# Binding an exposed strand of CorA

The edge of a β-sheet poses a particular chemical problem. Its backbone offers hydrogen bonds to almost any partner strand, so a selective binder must also suit the surrounding side chains, which at this site mixed aromatic rings with charged groups. Our target was the magnesium transporter CorA from Actinomycetes, possibly a single domain of it.

Target sequence: MTAFRLTFSPCDLPLDGRLVEVVPGRYDWVHLDLSAPVGEATVWLHYRDAVDPEFLRSLPGTSIARIGVPRREELVAVELPALPGVRLLGTALT

Starting minibinder, 93 residues: MSESEEEFLARRAREYNKKFARVNALLGGFISPLLTPDNTIEFLFPDLSKEAYDALMALYEKLEKKYAEKDPELFGLISFAVEIFKETYEKNQ

Structure prediction before any mutation:
């Protein structure tokens, strides 16, 4: 029997363009638990020496987004888009 | 918000687990999702064989036809669980 675990750090933040700091580390995925589904937006992944855009799109029929982290260097923050009426309810990095 | 962190996590677990009970029923035997009191989604995979993978993909096709338009939130959670299964299967090759 194998298990996959995804632990969300709870929060309650507006998607207003703010920078959300993370524990610096190499991650494969950023998971965002959102208050509403998001069809297409941009999130900016802040590494120590780079900032890259990534697509923010909720999984079909959900308000959870999975964002791939392509760089091998440490991710230090996630910059949220400005989406009125949408809140961030939790984060999980794996 | 007047809700404590502990109360928030408990409410969130109850809300998600109502949804996960439906997902578990539809995916019985292949994937067992659960939100634990420490705000963790746990996906249990009893069998990661190729036979289980093929059977799950066939089940997923049936669930897509039945639920993708009818109940997109439910189907989205099913798809999330199946995506995690596929990733776990591939890593265990």
């Amino acid at each position: 029997m194998t298990a996959f675990r995804l632990t969300f750090s709870p929060c309650d933040l507006p998607l207003d363009g703010r920078l959300v700091e993370v524990v610096p580390g190499r991650y494969d995925w950023v998971h965002l638990d959102l208050s509403a589904p998001v069809g297409e937006a941009t999130v900016w992944l802040h590494y120590r020496d780079a900032v890259d855009p990534e697509f923010l799109r909720s999984l079909p029929g959900t308000s959870i987004a999975r964002i791939g982290v392509p760089r091998r260097e440490e991710l230090v923050a996630v910059e949220l888009p400005a989406l009125p009426g949408v809140r961030l309810l939790g984060t999980a990095l794996t | 918000m007047s809700e404590s962190e502990e109360e928030f996590l408990a409410r969130r677990a109850r809300e998600y687990n109502k949804k996960f009970a439906r997902v578990n029923a539809l995916l019985g035997g292949f994937i067992s999702p659960l939100l634990t009191p420490d705000n963790t989604i746990e996906f249990l995979f009893p069998d990661l064989s190729k036979e289980a993978y093929d059977a799950l993909m066939a089940l997923y096709e049936k669930l897509e036809k039945k639920y993708a338009e009818k109940d997109p939130e439910l189907f989205g959670l099913i798809s999330f669980a199946v995506e995690i299964f596929k990733e776990t299967y591939e890593k265990n090759q």

Every structure and binding outcome here was predicted by computer rather than measured.

In the starting model, binder strand 2 paired with the target's backbone at T2, F4, L6 and F8. Binder helix 1 reached target D33 and I64, while helix 3 presented two glutamates to target R66. In each round, a script made changes to the best design so far, which I'll call the template.

## Helices 2 and 3

Round 1 introduced K66E in binder helix 2, and predicted binding was stronger. Neither lysine nor glutamate kept a contact with the target. Elsewhere, binder F8 settled against target L89, and binder K19 gained a hydrogen bond to the backbone of target G61. The charge reversal may have acted indirectly, though the contacts didn't show how. K66E entered the template.

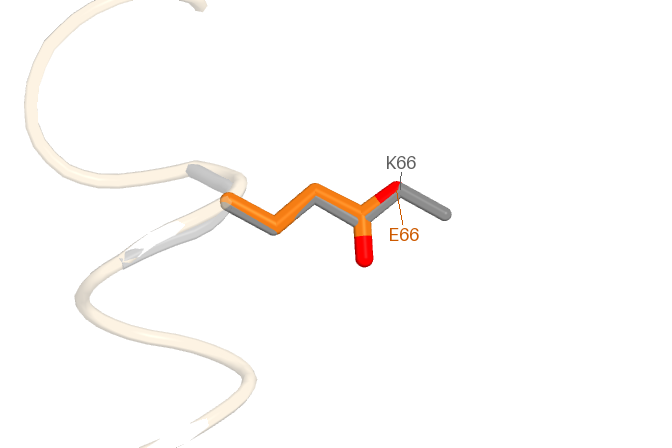
K66E, with the old binder laid onto the new pose, the old side chain gray and the new orange; target residues, blue in other close-ups, were too distant to draw. The close-ups each come from a single predicted structure, whose polar contacts are dashed; the text counts only contacts that most of the models share.

With E83D in helix 3, round 2 left predicted binding about the same. Glutamate had formed a salt bridge with target R66, whereas the shorter aspartate made no lasting contact. That bridge seemed dispensable, perhaps because binder E87 also paired with the arginine. The template kept E83.

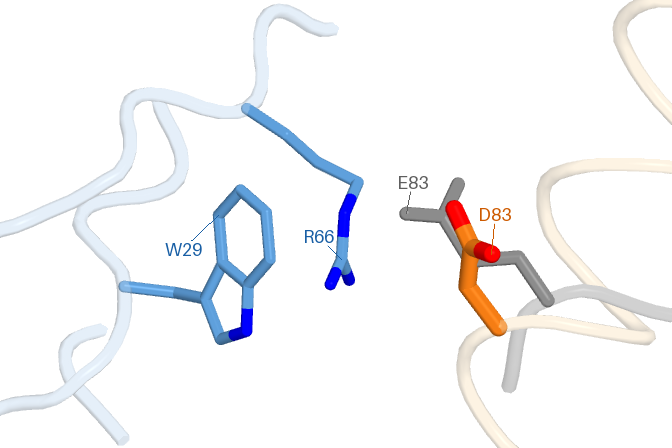
Binder change E83D, with target W29 and R66.

## The binder's strands

Round 3 put L44K into strand 2, and the design ranked level with the template. Leucine had rested on target A3, and lysine lay against target M1 instead. Binder F45 picked up A3, while binder E42 lost its packing against target R5. The exchange brought no evident gain, so L44 stayed.

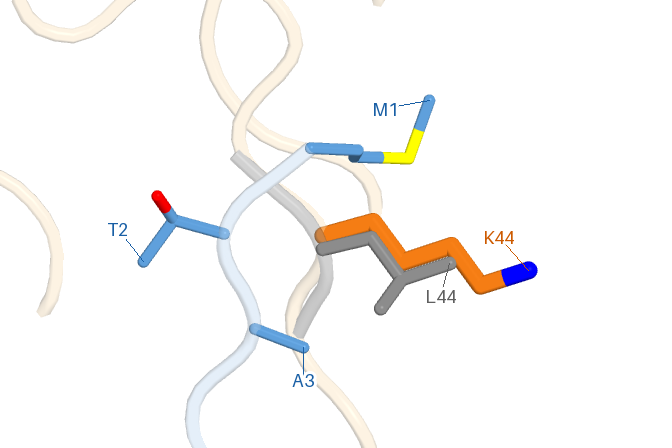
Binder change L44K, with target M1, T2 and A3.

In round 4, L35W in strand 1 was predicted to strengthen binding. Leucine had made no persistent contact, but tryptophan reached target F8. Its broad ring plausibly covered hydrophobic surface that the smaller side chain couldn't. W35 joined E66 in the template.

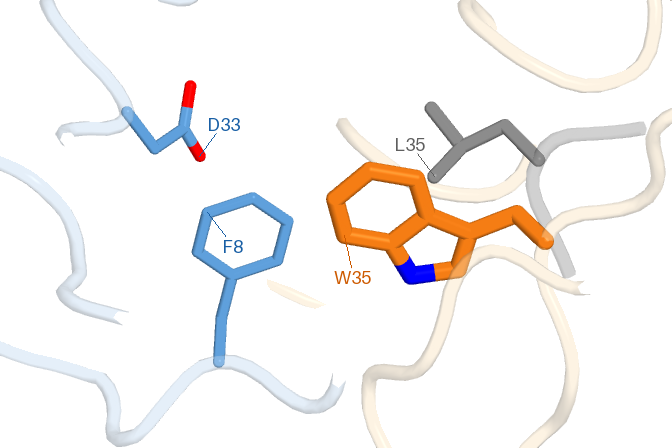
Binder change L35W, with target F8 and D33.

Round 5 tried F45N in strand 2, which ranked far worse and was discarded. Phenylalanine had packed against target F4 while its backbone paired with target T2. With asparagine, the binder could no longer be placed reliably. A small polar amide was probably a poor substitute for the ring at this end of the paired strands.

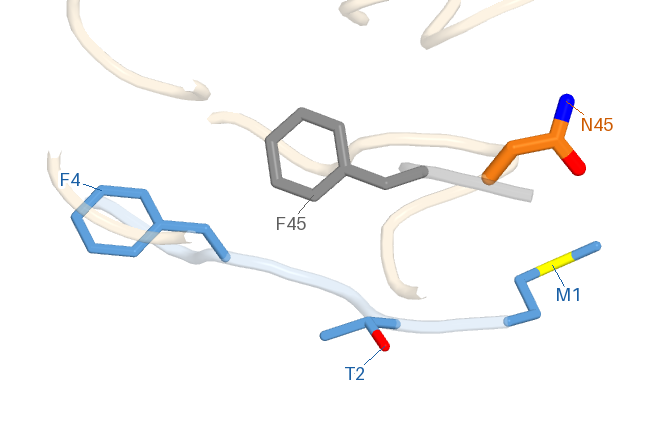
The F45N variant laid onto the earlier design's pose, with target M1, T2 and F4.

At the strand's other end, N39V made predicted binding much weaker in round 6. Asparagine had supplemented its backbone pairing with a further hydrogen bond to the backbone of target F8. Valine kept the pairing and touched that residue, but its side chain couldn't supply the extra bond. Binder T40 also lost its packing on target R5 and L6. Asparagine, which stayed, may have helped seat this stretch of strand.

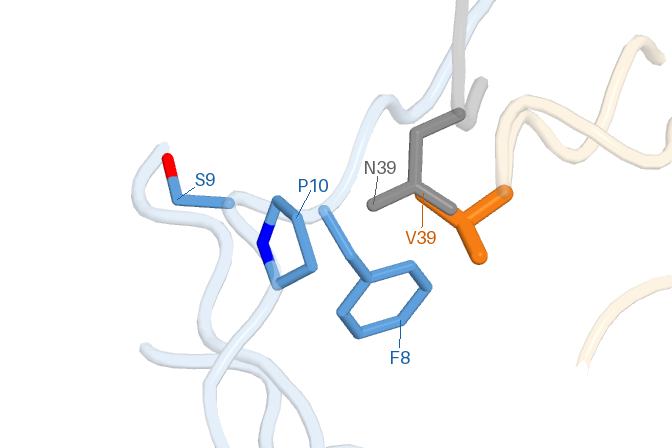
Binder change N39V, with target F8, S9 and P10.

## Helix 1 and the loop after strand 2

Y16V, in helix 1, ranked worse in round 7 and was set aside. In the template, tyrosine had hydrogen-bonded to target S63 and leaned on target I64. Valine held neither contact, presumably because it lacked both the reach and the hydroxyl.

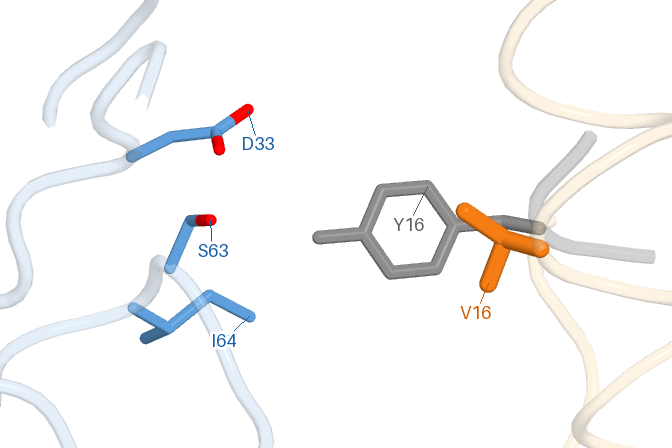
Binder change Y16V, with target D33, S63 and I64.

Round 8 brought the loop change L48Q, with essentially no effect on predicted binding. Leucine had packed against target T2, which glutamine only grazed. Meanwhile, binder F45 gained contact with T2, and binder L77 with target G61, possibly compensating. The template was left alone.

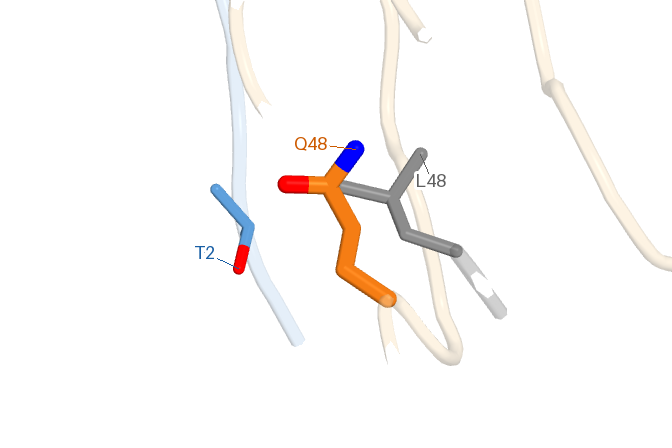
Binder change L48Q, with target T2.

## Around target R5 and the G61 loop

Round 9 placed T40D in strand 2, and predicted binding was far weaker. Threonine had fitted against target R5, L6 and T7, with a hydrogen bond to T7. You might expect an acid to suit the nearby arginine, yet the variant gave no trustworthy arrangement of the complex and was dropped. One possible reason was the cost of stripping water from a carboxylate so close to the target strand.

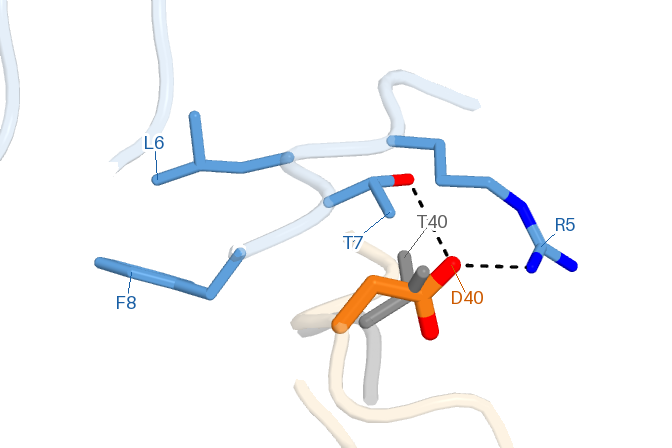
Binder change T40D, with target R5, L6, T7 and F8.

The helix 3 change L77S ranked far worse in round 10. Leucine had lain against target T62, whereas serine hydrogen-bonded to the backbone of target G61. Farther off, binder L44 gained contact with target M1, and binder N39 lost its extra bond to target F8. A new hydrogen bond apparently couldn't replace leucine's bulk, which may also have supported the binder's fold. L77 was retained.

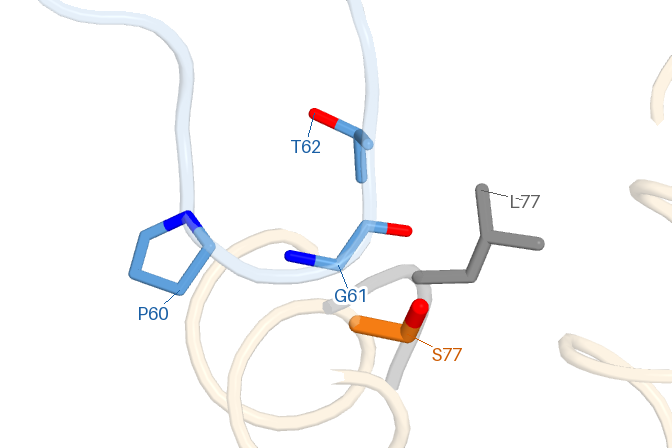
Binder change L77S, with target P60, G61 and T62.

Round 11 combined G29D in a loop with T40S in strand 2, and the pair was predicted to strengthen binding. Position 29 had no stable target contact before or after. Serine kept threonine's hydrogen bond and packing with target T7 but gave up R5 and L6. Binder T36 now hydrogen-bonded to target R5, and binder F45 added packing on target T2 and A3. The smaller side chain may have let the strands settle differently, but neither change was tested alone. Both were carried forward.

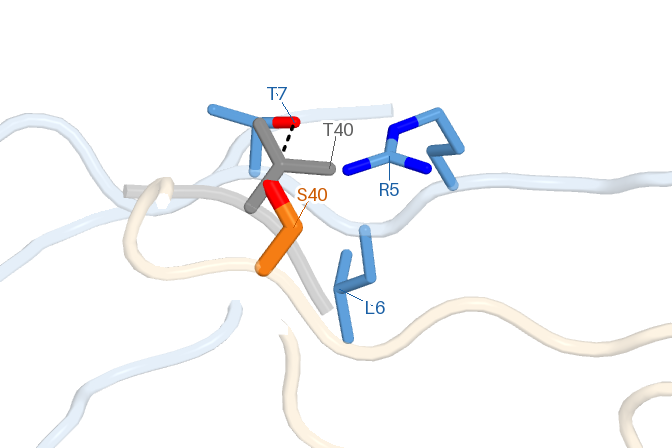
Binder change T40S, with target R5, L6 and T7.

In round 12, E42N in strand 2 and E83I in helix 3 together made predicted binding much weaker. The salt bridge from position 42 to target R5 became a hydrogen bond. The bridge from position 83 to target R66 vanished, leaving isoleucine just brushing R66 and L59. Binder S40 gained packing on R5, but binder Y16, K19 and T36 lost contacts with target I64, G61 and R5, respectively. Removing acids from two arginines at once may have been too costly, although their shares couldn't be separated. Neither change was kept.

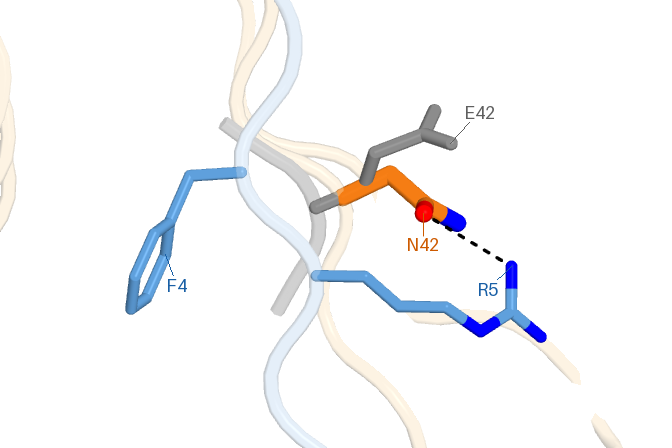
Binder change E42N, with target F4 and R5.

Round 13 paired K19E in helix 1 with S40H, and the design ranked far worse. Glutamate lost lysine's hydrogen bond to the backbone of target G61, as expected when a donor becomes an acceptor. Histidine kept serine's contacts with target T7 and also pressed against target R5. That arginine lost its bonds to binder T36 and D38, and binder N39 lost its extra bond to target F8. Crowding, charge reversal or both could have been responsible, and the template stood.

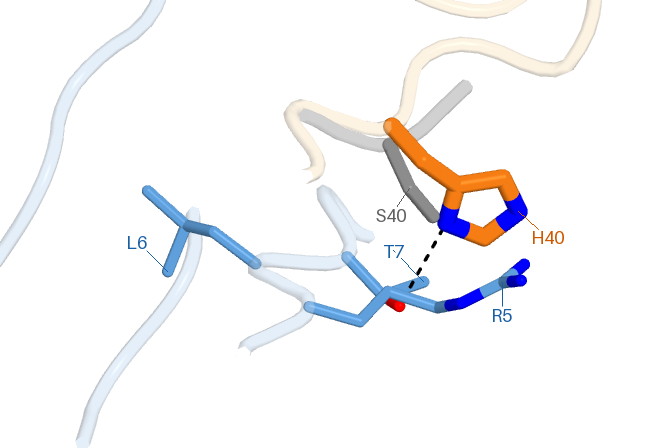
Binder change S40H, with target R5, L6 and T7.

Predicted binding was weaker with E73A, the helix 3 change of round 14. Both glutamate and alanine packed against target G61, so the contacts left this result unexplained. E73 remained.

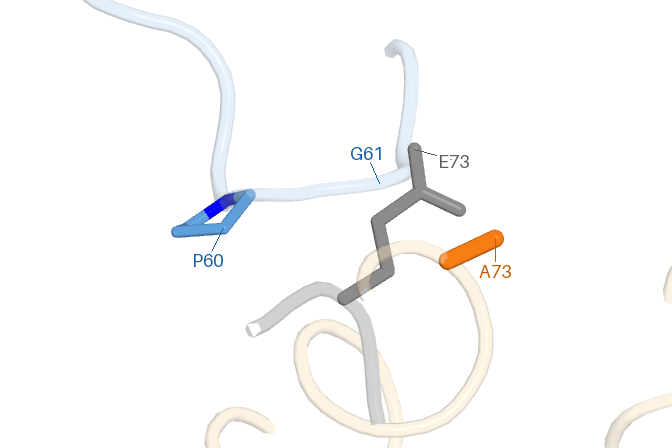
Binder change E73A, with target P60 and G61.

## Strand 2 and its surroundings

In round 15, N39G was predicted to weaken binding and wasn't adopted. Glycine preserved the backbone pairing with target F8 but, like valine, lacked asparagine's additional bond. Binder W35 also lost contact with target I64, while target R5 lost its hydrogen bond to binder T36 and its packing with binder E42. Two very different replacements thus suggested that the side-chain amide mattered.

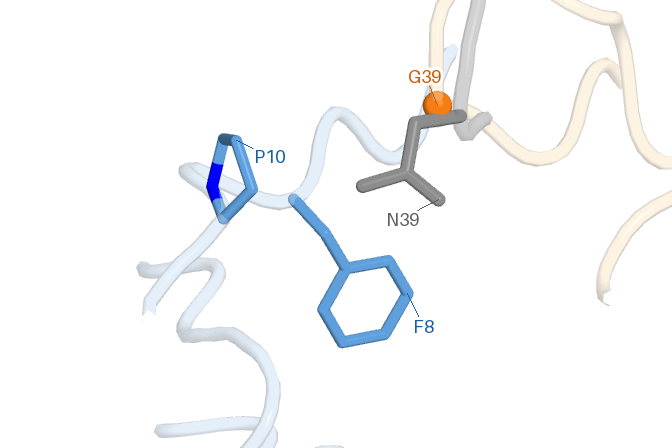
Binder change N39G, with target F8 and P10.

Round 16 joined Y16M in helix 1 to the reversion S40T; the pair ranked worse and was dropped. Tyrosine had packed on target T62 and I64 and bonded to the backbone of S63, while methionine held no regular contact. Threonine regained target R5 and L6, and binder F80 reached target I64. However, binder K19 and T36 lost their hydrogen bonds to the target, and binder I41 lost its packing on L6. The outcome echoed Y16V, though threonine could also have contributed.

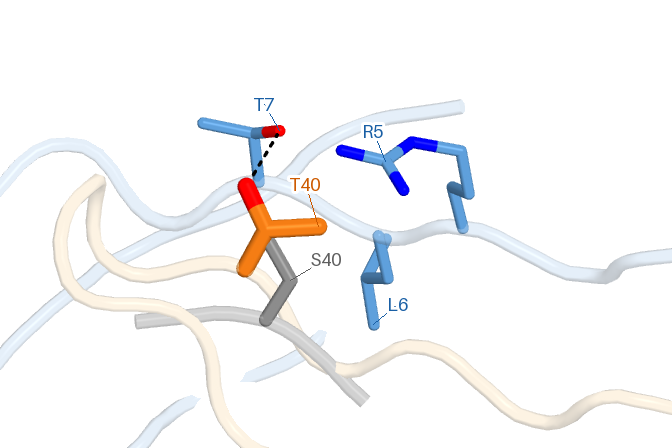
Binder change S40T, with target R5, L6 and T7.

E42V, in round 17, ranked about the same as the template and wasn't kept. Valine gave up the salt bridge to target R5 but still packed against it, as binder S40 now did too. Binder T36 lost its bond to R5, and binder L44 its contact with target A3. Charge at position 42 therefore seemed optional, at least with that packing preserved.

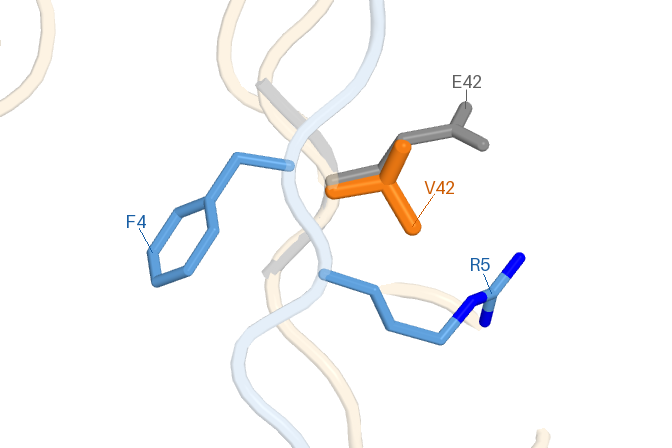
Binder change E42V, with target F4 and R5.

## The whole interface

The best design came from round 11 and carried G29D, L35W, T40S and K66E. It ranked far better than the start, and its interface was modelled with confidence.

Final sequence: MSESEEEFLARRAREYNKKFARVNALLGDFISPLWTPDNSIEFLFPDLSKEAYDALMALYEKLEKEYAEKDPELFGLISFAVEIFKETYEKNQ

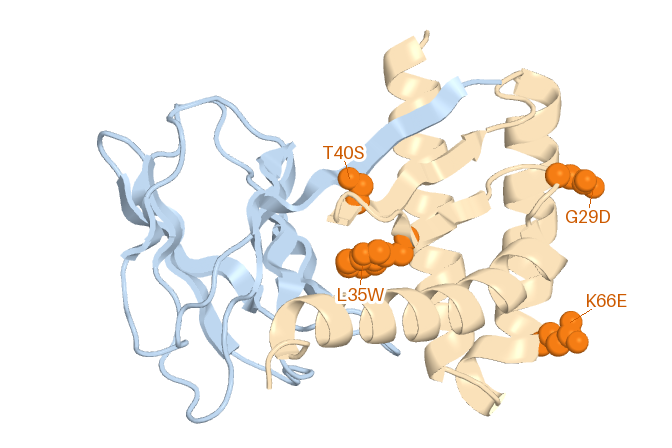
The final complex, with the target pale blue, the binder pale orange and side chains that differ from the start as orange spheres.

So what did this target want? The predictions favored a binder strand paired through positions 39, 41, 43 and 45, with an asparagine at 39 bonding to the target's backbone and a phenylalanine at 45 against target F4. Between them, position 40 suited a small hydroxyl side chain facing target T7. Around the strand, they favored tryptophan at 35 against target F8, tyrosine at 16 against target residues 62 to 64, and leucine at 77. Glutamates at binder positions 66 and 73 were also preferred, for unclear reasons.

Target R5 and R66 each had two acidic partners in the best design. Losing one salt bridge through E42V or E83D was tolerated, as were the polar replacements at binder positions 44 and 48. The predictions argued against aspartate at 40, against replacing the amide at 39, and against shrinking the large side chains at 16, 45 or 77. They also disfavored neutralizing 42 and 83 together, and combining an acid at 19 with histidine at 40.